# Mutational analysis of a minibinder against a BolA family regulator

The target was a BolA family transcriptional regulator from a Marinimicrobia bacterium.

Target sequence: MLDQIEKQIRANLDVSHFEIRDDSEMHSGHSGNSSGGGHFTALIVSADFHGLPLLKRHRLVYHALGDLMGGSIHAFSMKTLTPDEIDSD

Starting binder sequence: MYTLEEAKEVSKKFLREVRGKIDMPEKKDSLDELTRAGVKESNEAETIKELREVVEDAVLLFKMTVGNAAPRLMREAEKFVEEFFDEVEENN

In silico complex, binder last:
């Protein structure tokens, strides 16, 4: 699932750095007890975010996820940065 | 009749109210960030159409962040946005 999310995002955005984690445990408190679909948190670095305010950046990612939202992804939280914004060591 | 500035004030208040009704401490940073972005981008909108897009995007992203945890709140929020902006655009 995580690989599929990354592939979908990279197919629609020029991604220079990508991290993702499955946060489903934080919301259930139990492994193996699932209600279908997961909670994910991602860090996405893309030059495509240049000149865009935060909500528009997030909307681009939401659009790229397409059918994955509502199916395999129940909730998706993200940080969206340009390459210039991550230049801090 | 709503001026752009009046619509901005209603929109910002609305976004803060929706945020205040979400009780998910584990999502606090994401929700606060989205709320601050929604307020800032509402202030920066130059037309009613731009403002509507900002508020619709903010509500969509609240919904993405909370998932299925607050379905009634999210439905009510979407309904408010539709009804408010339909009225504003109809009277302007």
């Amino acid at each position: 699932m995580l690989d599929q999310i990354e592939k979908q995002i990279r197919a629609n955005l020029d991604v220079s750095h990508f991290e993702i984690r499955d946060d489903s445990e934080m919301h259930s408190g139990h492994s193996g007890n699932s209600s279908g679909g997961g909670h994910f948190t991602a860090l996405i670095v893309s030059a495509d975010f240049h000149g865009l305010p935060l909500l528009k950046r997030h909307r681009l990612v939401y659009h790229a996820l397409g059918d994955l939202m509502g199916g395999s992804i129940h909730a998706f939280s993200m940080k969206t940065l340009t390459p210039d914004e991550i230049d801090s060591d | 009749m709503y001026t752009l500035e009046e619509a901005k004030e209603v929109s910002k208040k609305f976004l803060r109210e929706v945020r205040g009704k979400i009780d998910m401490p584990e999502k606090k940073d994401s929700l606060d960030e989205l709320t601050r972005a929604g307020v800032k981008e509402s202030n920066e909108a130059e037309t009613i159409k731009e403002l509507r897009e900002v508020v619709e995007d903010a509500v969509l992203l609240f919904k993405m962040t909370v998932g299925n945890a607050a379905p009634r709140l999210m439905r009510e929020a979407e309904k408010f946005v539709e009804e408010f902006f339909d009225e504003v655009e109809e009277n302007n």

All structures were computed, and each binding outcome is a prediction drawn from the modelled interface rather than a measurement.

## Round 1: A37F and G67L

Introducing A37F and G67L into the starting binder caused a large predicted loss. A37, in helix 2, had rested against target L54 and L55, while loop residue G67 had grazed target H74 and A75. The variant could not be placed reliably on the target. Either larger side chain may have crowded the interface, and the starting sequence remained the working design.

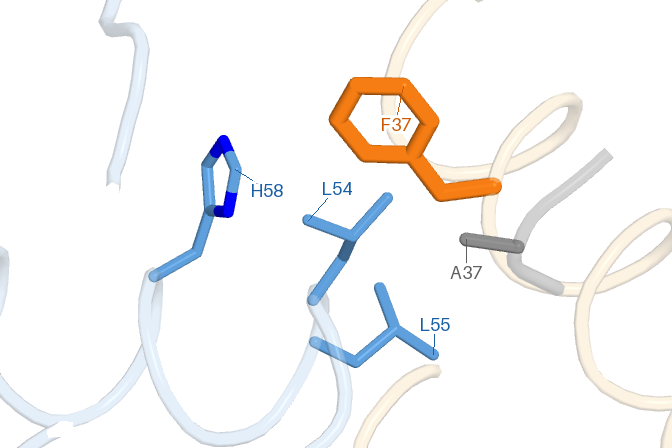
A37F is shown with target L54, L55 and H58, with the old side chain in gray, the new one in orange and target residues in blue. These views use one predicted model apiece and draw its polar contacts as dashes; the text counts only contacts that most of the models share.

## Round 2: K27H, T65I and V66Y

Predicted binding was weaker with K27H, T65I and V66Y, and they were discarded. The histidine in the binder's loop still lay against target H27, but it hydrogen-bonded to target H39, whereas the lysine had bonded to S77. In helix 3, I65 gave up faint contacts with target F76 and S77, and Y66 found no stable partner. Reduced contact with this target strand may explain the loss.

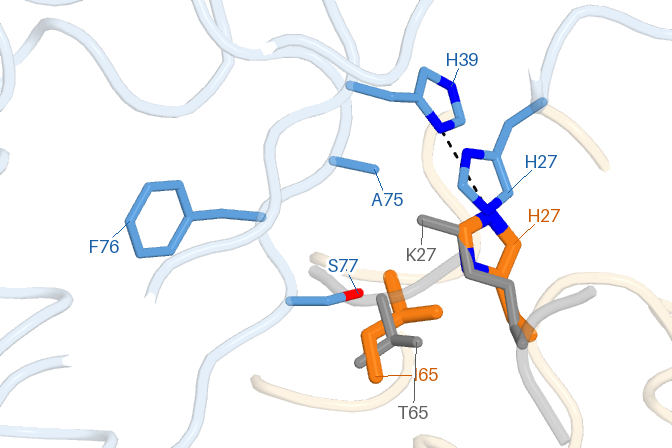
K27H and T65I are shown with target H27, H39, A75, F76 and S77.

## Round 3: E33L, G38F and D57I

The combination of E33L, G38F and D57I reduced predicted binding and was not kept. Binder E33 in helix 2 had formed a salt bridge with target K79, and D57 in helix 3 had paired with target K56 and R59. Their hydrophobic replacements still packed against the target but could not complement these positive charges, a likely cost. Binder E53 also lost its bridge to K56, while F38, like the glycine, only brushed target L55.

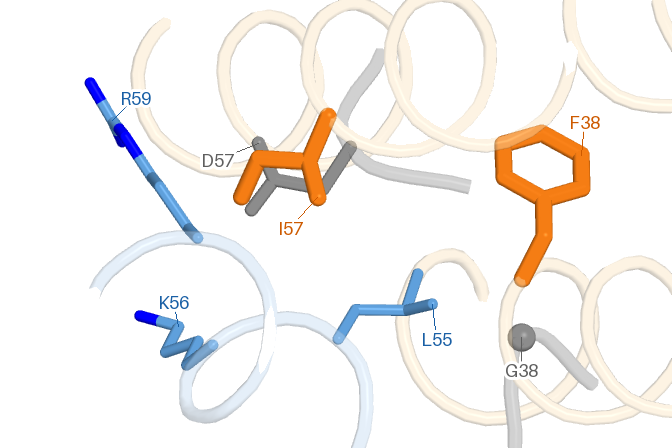
D57I and G38F are shown with target L55, K56 and R59.

## Round 4: S30Q and L60M

S30Q and L60M left predicted binding unchanged, so the working design stood. In helix 2, Q30 reached toward target H58 and M78 as well as S77, but made only glancing contact. In helix 3, M60 lay against target Y62 as the leucine had, consistent with an exchange of similar hydrophobic side chains.

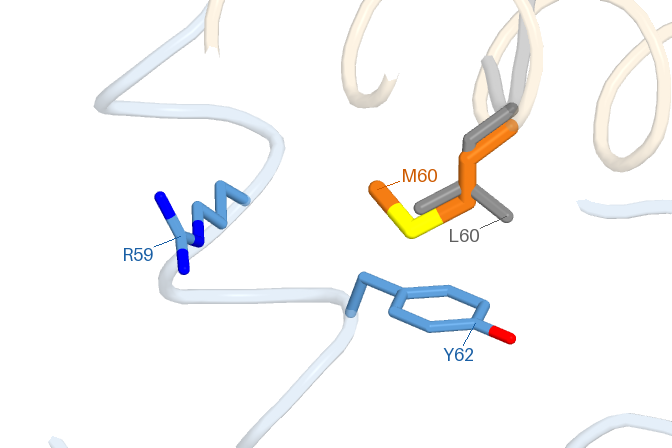
L60M is shown with target R59 and Y62.

## Round 5: E26K and L61E

There was neither a predicted gain nor a loss from E26K and L61E, which were not adopted. Binder loop residue 26 lost its contact with target H27. In helix 3, E61 preserved the leucine's packing against target L55 and H58 and added hydrogen bonds to H58 and Y62. Target K56 switched its salt bridging from binder E53 and D57 to E41. The new interactions may have offset those given up.

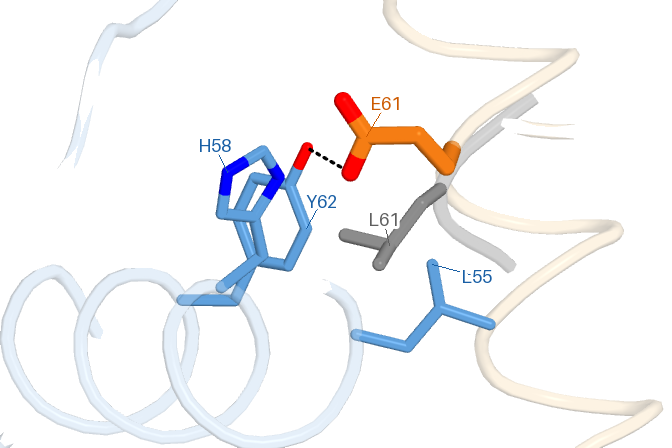
L61E is shown with target L55, H58 and Y62.

## Round 6: E33T, L60H and V66M

With E33T, L60H and V66M, predicted binding stayed about the same, and none was retained. Binder T33 lacked the salt bridge to target K79 and scarcely reached L54. Binder residue 60 moved from target Y62 to R59, while L61 and T65 picked up contacts with Y62. The methionine at 66 had no lasting contact. The K79 bridge thus appeared dispensable, at least in this combination.

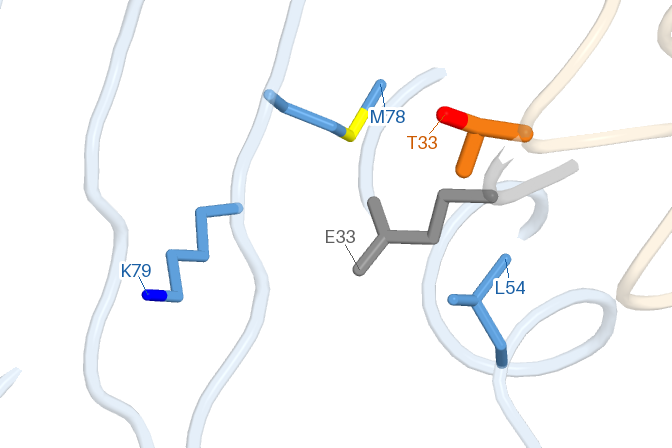
E33T is shown with target L54, M78 and K79.

## Round 7: K27W, L60R and L61I

Predicted binding was unchanged by K27W, L60R and L61I, and the starting sequence remained the working design. Binder W27 traded the hydrogen bond to target S77 for packing against H39. R60 still leaned on target Y62, and I61 added that ring to the leucine's contacts. Binder D57 lost its bridge to target K56 but kept the one to R59.

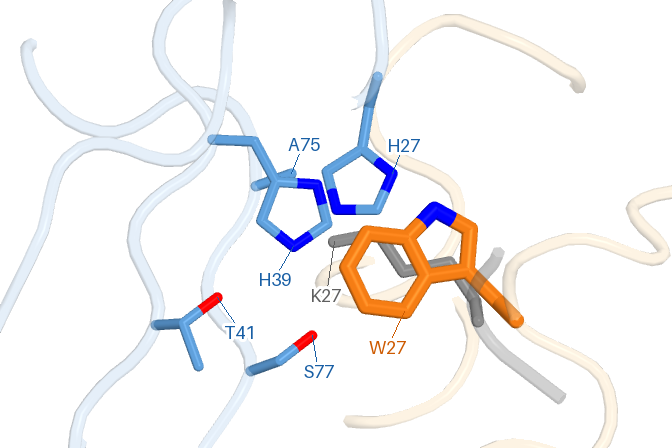
K27W is shown with target H27, H39, T41, A75 and S77.

## Round 8: L61A and N68D

L61A and N68D improved predicted binding, and both entered the working design. The smaller A61 touched target Y62 in place of L55 and H58, and binder A37 also lost contact with L55. In the loop after helix 3, D68 hydrogen-bonded to target H74, which the asparagine had only skimmed. A carboxylate is a good acceptor for a histidine NH, so this bond may have helped, although neither mutation was tested alone.

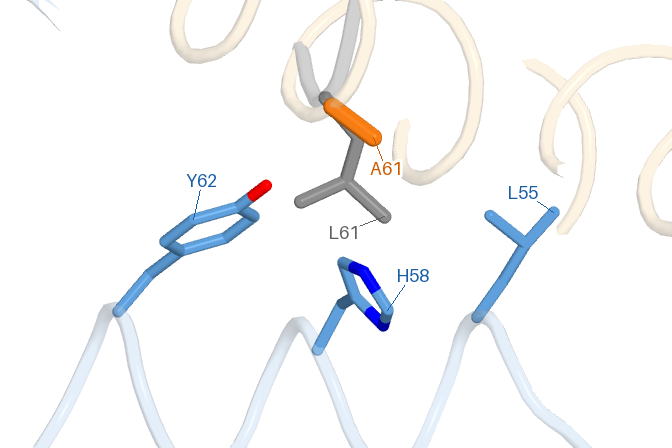
L61A is shown with target L55, H58 and Y62.

## Round 9: G67V and D68S

Applied to the new working design, G67V and D68S produced a predicted loss and were dropped. Binder V67 packed against target I73 and H74, S68 hydrogen-bonded to H74 through both backbone and side chain, and binder K27 gained bonds to target F40 and T41. These added contacts did not explain the result. The loop may have benefited from glycine's flexibility or aspartate's charge.

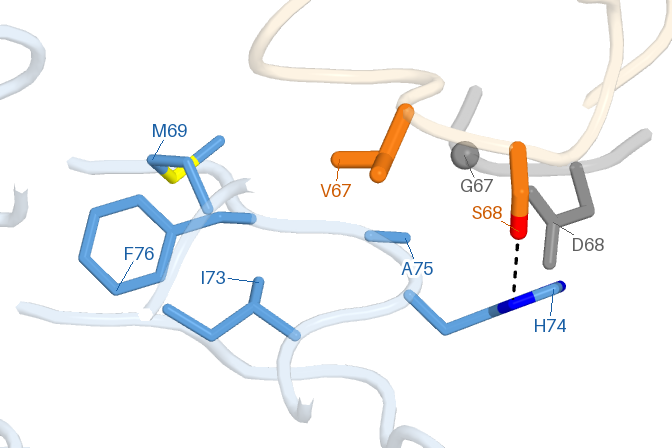
G67V and D68S are shown with target M69, I73, H74, A75 and F76.

## Round 10: D57Y, M64A and V66G

D57Y, M64A and V66G, all in helix 3, weakened predicted binding and were set aside. Binder Y57 lay against target R59 without the aspartate's salt bridges, and the bridge from binder E53 to target K56 also disappeared. A64 kept the backbone hydrogen bond to target F76 and the contact with Y62, but no longer reached M69. G66 gave up only marginal contacts. Lost charge pairing and reduced hydrophobic packing were both plausible causes.

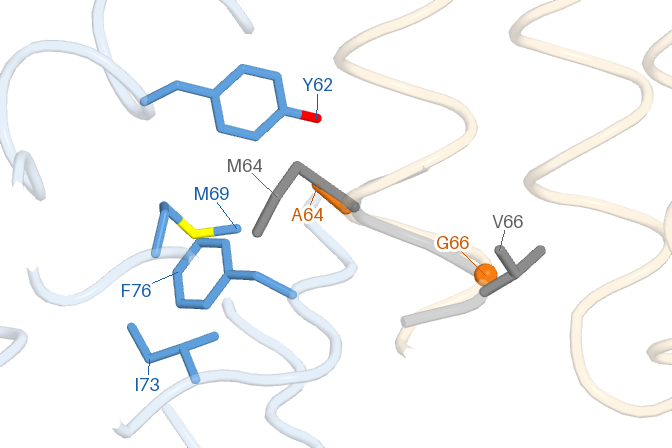
M64A and V66G are shown with target Y62, M69, I73 and F76.

## Round 11: E53Q and V66N

E53Q and V66N made no appreciable difference to predicted binding and were not carried forward. Binder Q53, in helix 3, hydrogen-bonded to target R59 instead of pairing with K56, and N66 made no consistent contact. Binder D57 also let go of K56 while remaining paired with R59. As in round 5, the bridges from helix 3 to K56 seemed expendable.

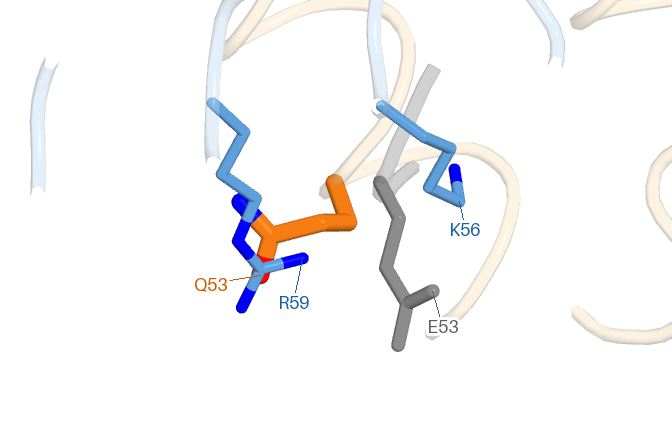
E53Q is shown with target K56 and R59.

## Round 12: D57E and A61V

The pair D57E and A61V reduced predicted binding, leaving the working design as it was. Binder V61 regained contact with target L55 and H58. E57 kept its negative charge, yet bridged neither target K56 nor R59, and binder E53 lost its bridge too. This suggested that the pairing depended on aspartate's shorter reach as well as its charge, although a cost from the valine could not be excluded.

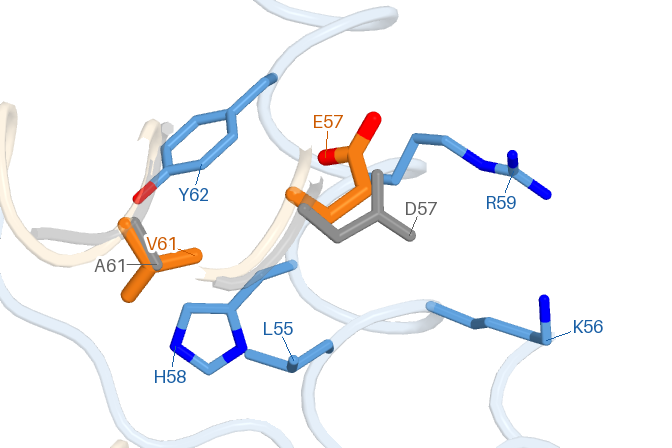
D57E and A61V are shown with target L55, K56, H58, R59 and Y62.

## Round 13: L34W and D57Q

A predicted loss followed L34W and D57Q, and neither was kept. In helix 2, W34 added target L54 to the leucine's contact with H58. The neutral Q57 still touched target R59 but could form no salt bridge, and target K56 paired with binder E50 instead of E53 and D57. The extra packing apparently did not make up for the missing aspartate.

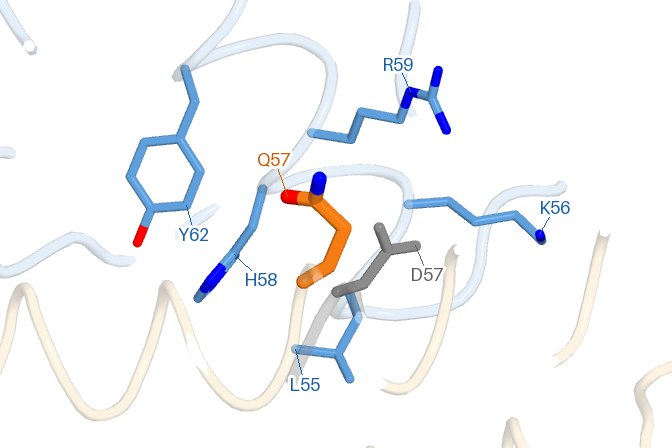
D57Q is shown with target L55, K56, H58, R59 and Y62.

## Round 14: E41I, D57L and A61Y

Predicted binding was far weaker with E41I, D57L and A61Y, which were rejected. No dependable model of the complex emerged, so only the earlier contacts offered clues. Binder E41, in helix 2, had hydrogen-bonded to the backbone of target L54 and L55 at the start of a helix, where exposed NH groups suit a carboxylate. Isoleucine could not make those bonds, leucine could not replace the D57 salt bridges, and tyrosine may have been too bulky beside target Y62.

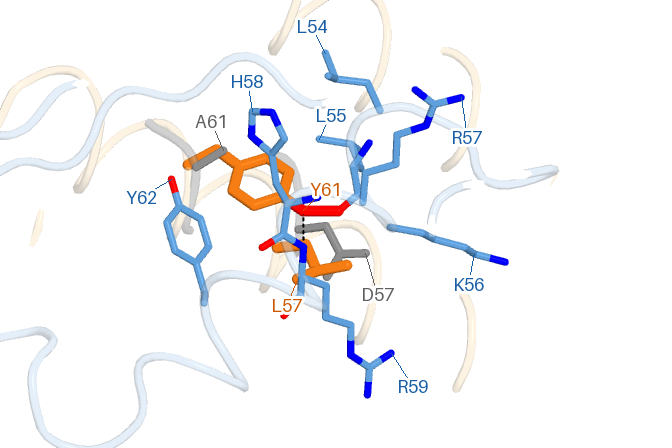
A61Y and D57L are shown with target L54, L55, K56, R57, H58, R59 and Y62.

## Round 15: S30F and M64Y

S30F and M64Y gave a predicted gain and joined the working design. Whereas binder S30 had hardly reached target S77, F30 packed across strand residues T41, S77, M78 and K79. Binder Y64 preserved the methionine's contacts with target Y62 and M69 and its backbone bond to F76. The contacts pointed to the phenylalanine, whose broad ring covered a surface that glutamine had only grazed in round 4, but its effect was not isolated.

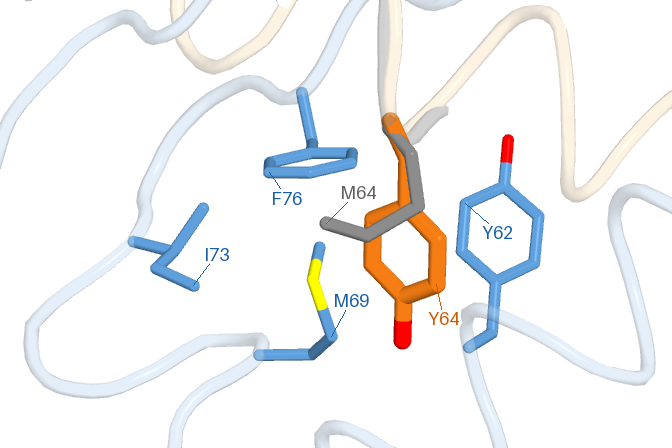
M64Y is shown with target Y62, M69, I73 and F76.

## Round 16: T47S, E90L and N92Q

Predicted binding was stronger after T47S, E90L and N92Q, and all three were carried forward. Binder positions 47 and 92 lay in loops and position 90 in helix 4. None made a persistent contact with the target before or after mutation, so the contacts offered no explanation.

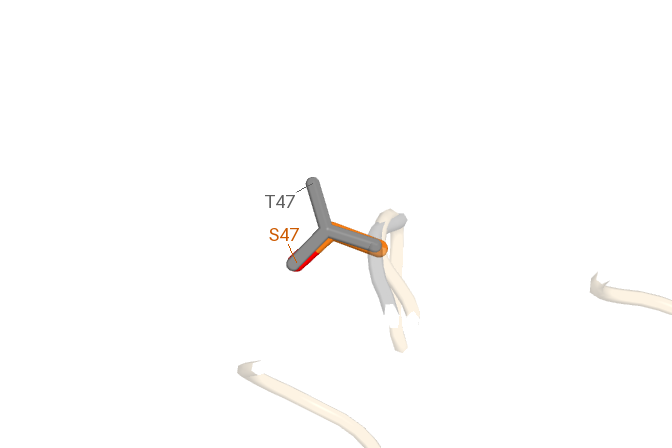
T47S is shown, with no target residue near enough to be drawn.

## Round 17: A37R, E41S and A61G

A37R, E41S and A61G led to a large predicted loss and were discarded. The variant's position on the target was too uncertain for contacts to be assigned. Arginine may have crowded target L54, serine was probably too short to reproduce the bonds from binder E41 to the target backbone, and glycine removed the methyl group facing target Y62 while possibly loosening helix 3.

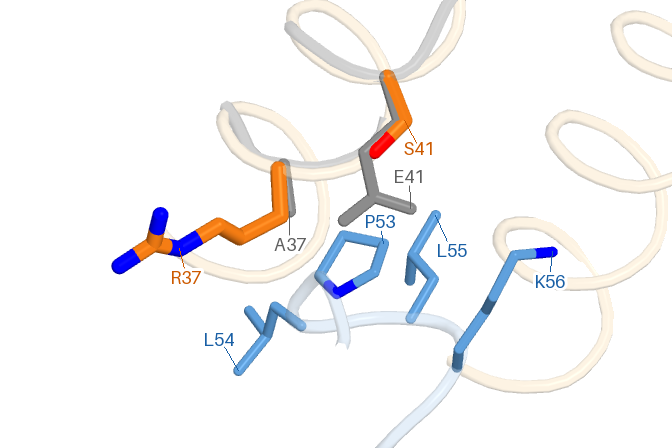
E41S and A37R are shown laid onto the earlier design's pose, with target P53, L54, L55 and K56.

## The design with S30F, T47S, L61A, M64Y, N68D, E90L and N92Q

The best design overall was that of round 16, which also carried the mutations from rounds 8 and 15. Its predicted binding was far stronger than that of the starting binder, and its interface was modelled with confidence.

Final binder sequence: MYTLEEAKEVSKKFLREVRGKIDMPEKKDFLDELTRAGVKESNEAESIKELREVVEDAVLAFKYTVGDAAPRLMREAEKFVEEFFDEVELNQ

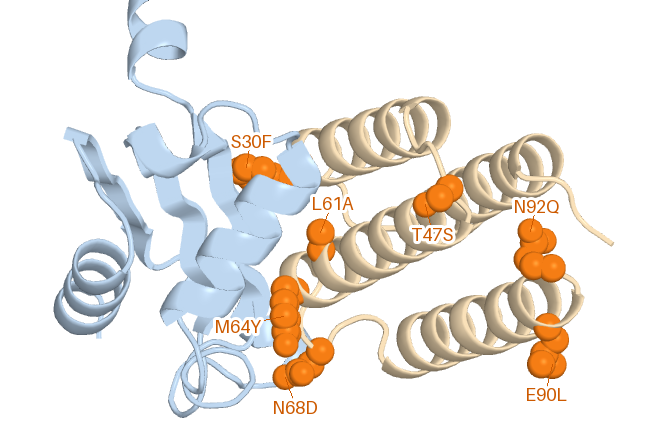
The whole final complex is shown with the target in pale blue, the binder in pale orange and side chains that differ from the start as orange spheres.

## What this target wants from a binder

The predictions favored two acidic anchors on the target's helix: binder E41 bonded to the backbone of target L54 and L55, and binder D57 paired with target R59. Every variant that replaced either fared worse, even with glutamate at 57, although other mutations were always present. Salt bridges to target K56 and K79 appeared less important.

Around these anchors, the predictions favored hydrophobic packing: an aromatic ring at binder position 30 against the target's strands, and methionine or tyrosine at 64, long enough to reach target Y62 and M69 while the backbone bonded to F76. Alanine at binder 61 was favored together with an aspartate at 68 that hydrogen-bonded to target H74. Binder position 60 tolerated varied side chains, and position 66 offered little contact.

The combinations to avoid were those that removed either anchor, placed a bulky residue at binder 37 beside target L54, or replaced binder G67 with a branched hydrophobic residue. Additional contacts alone did not ensure stronger predicted binding.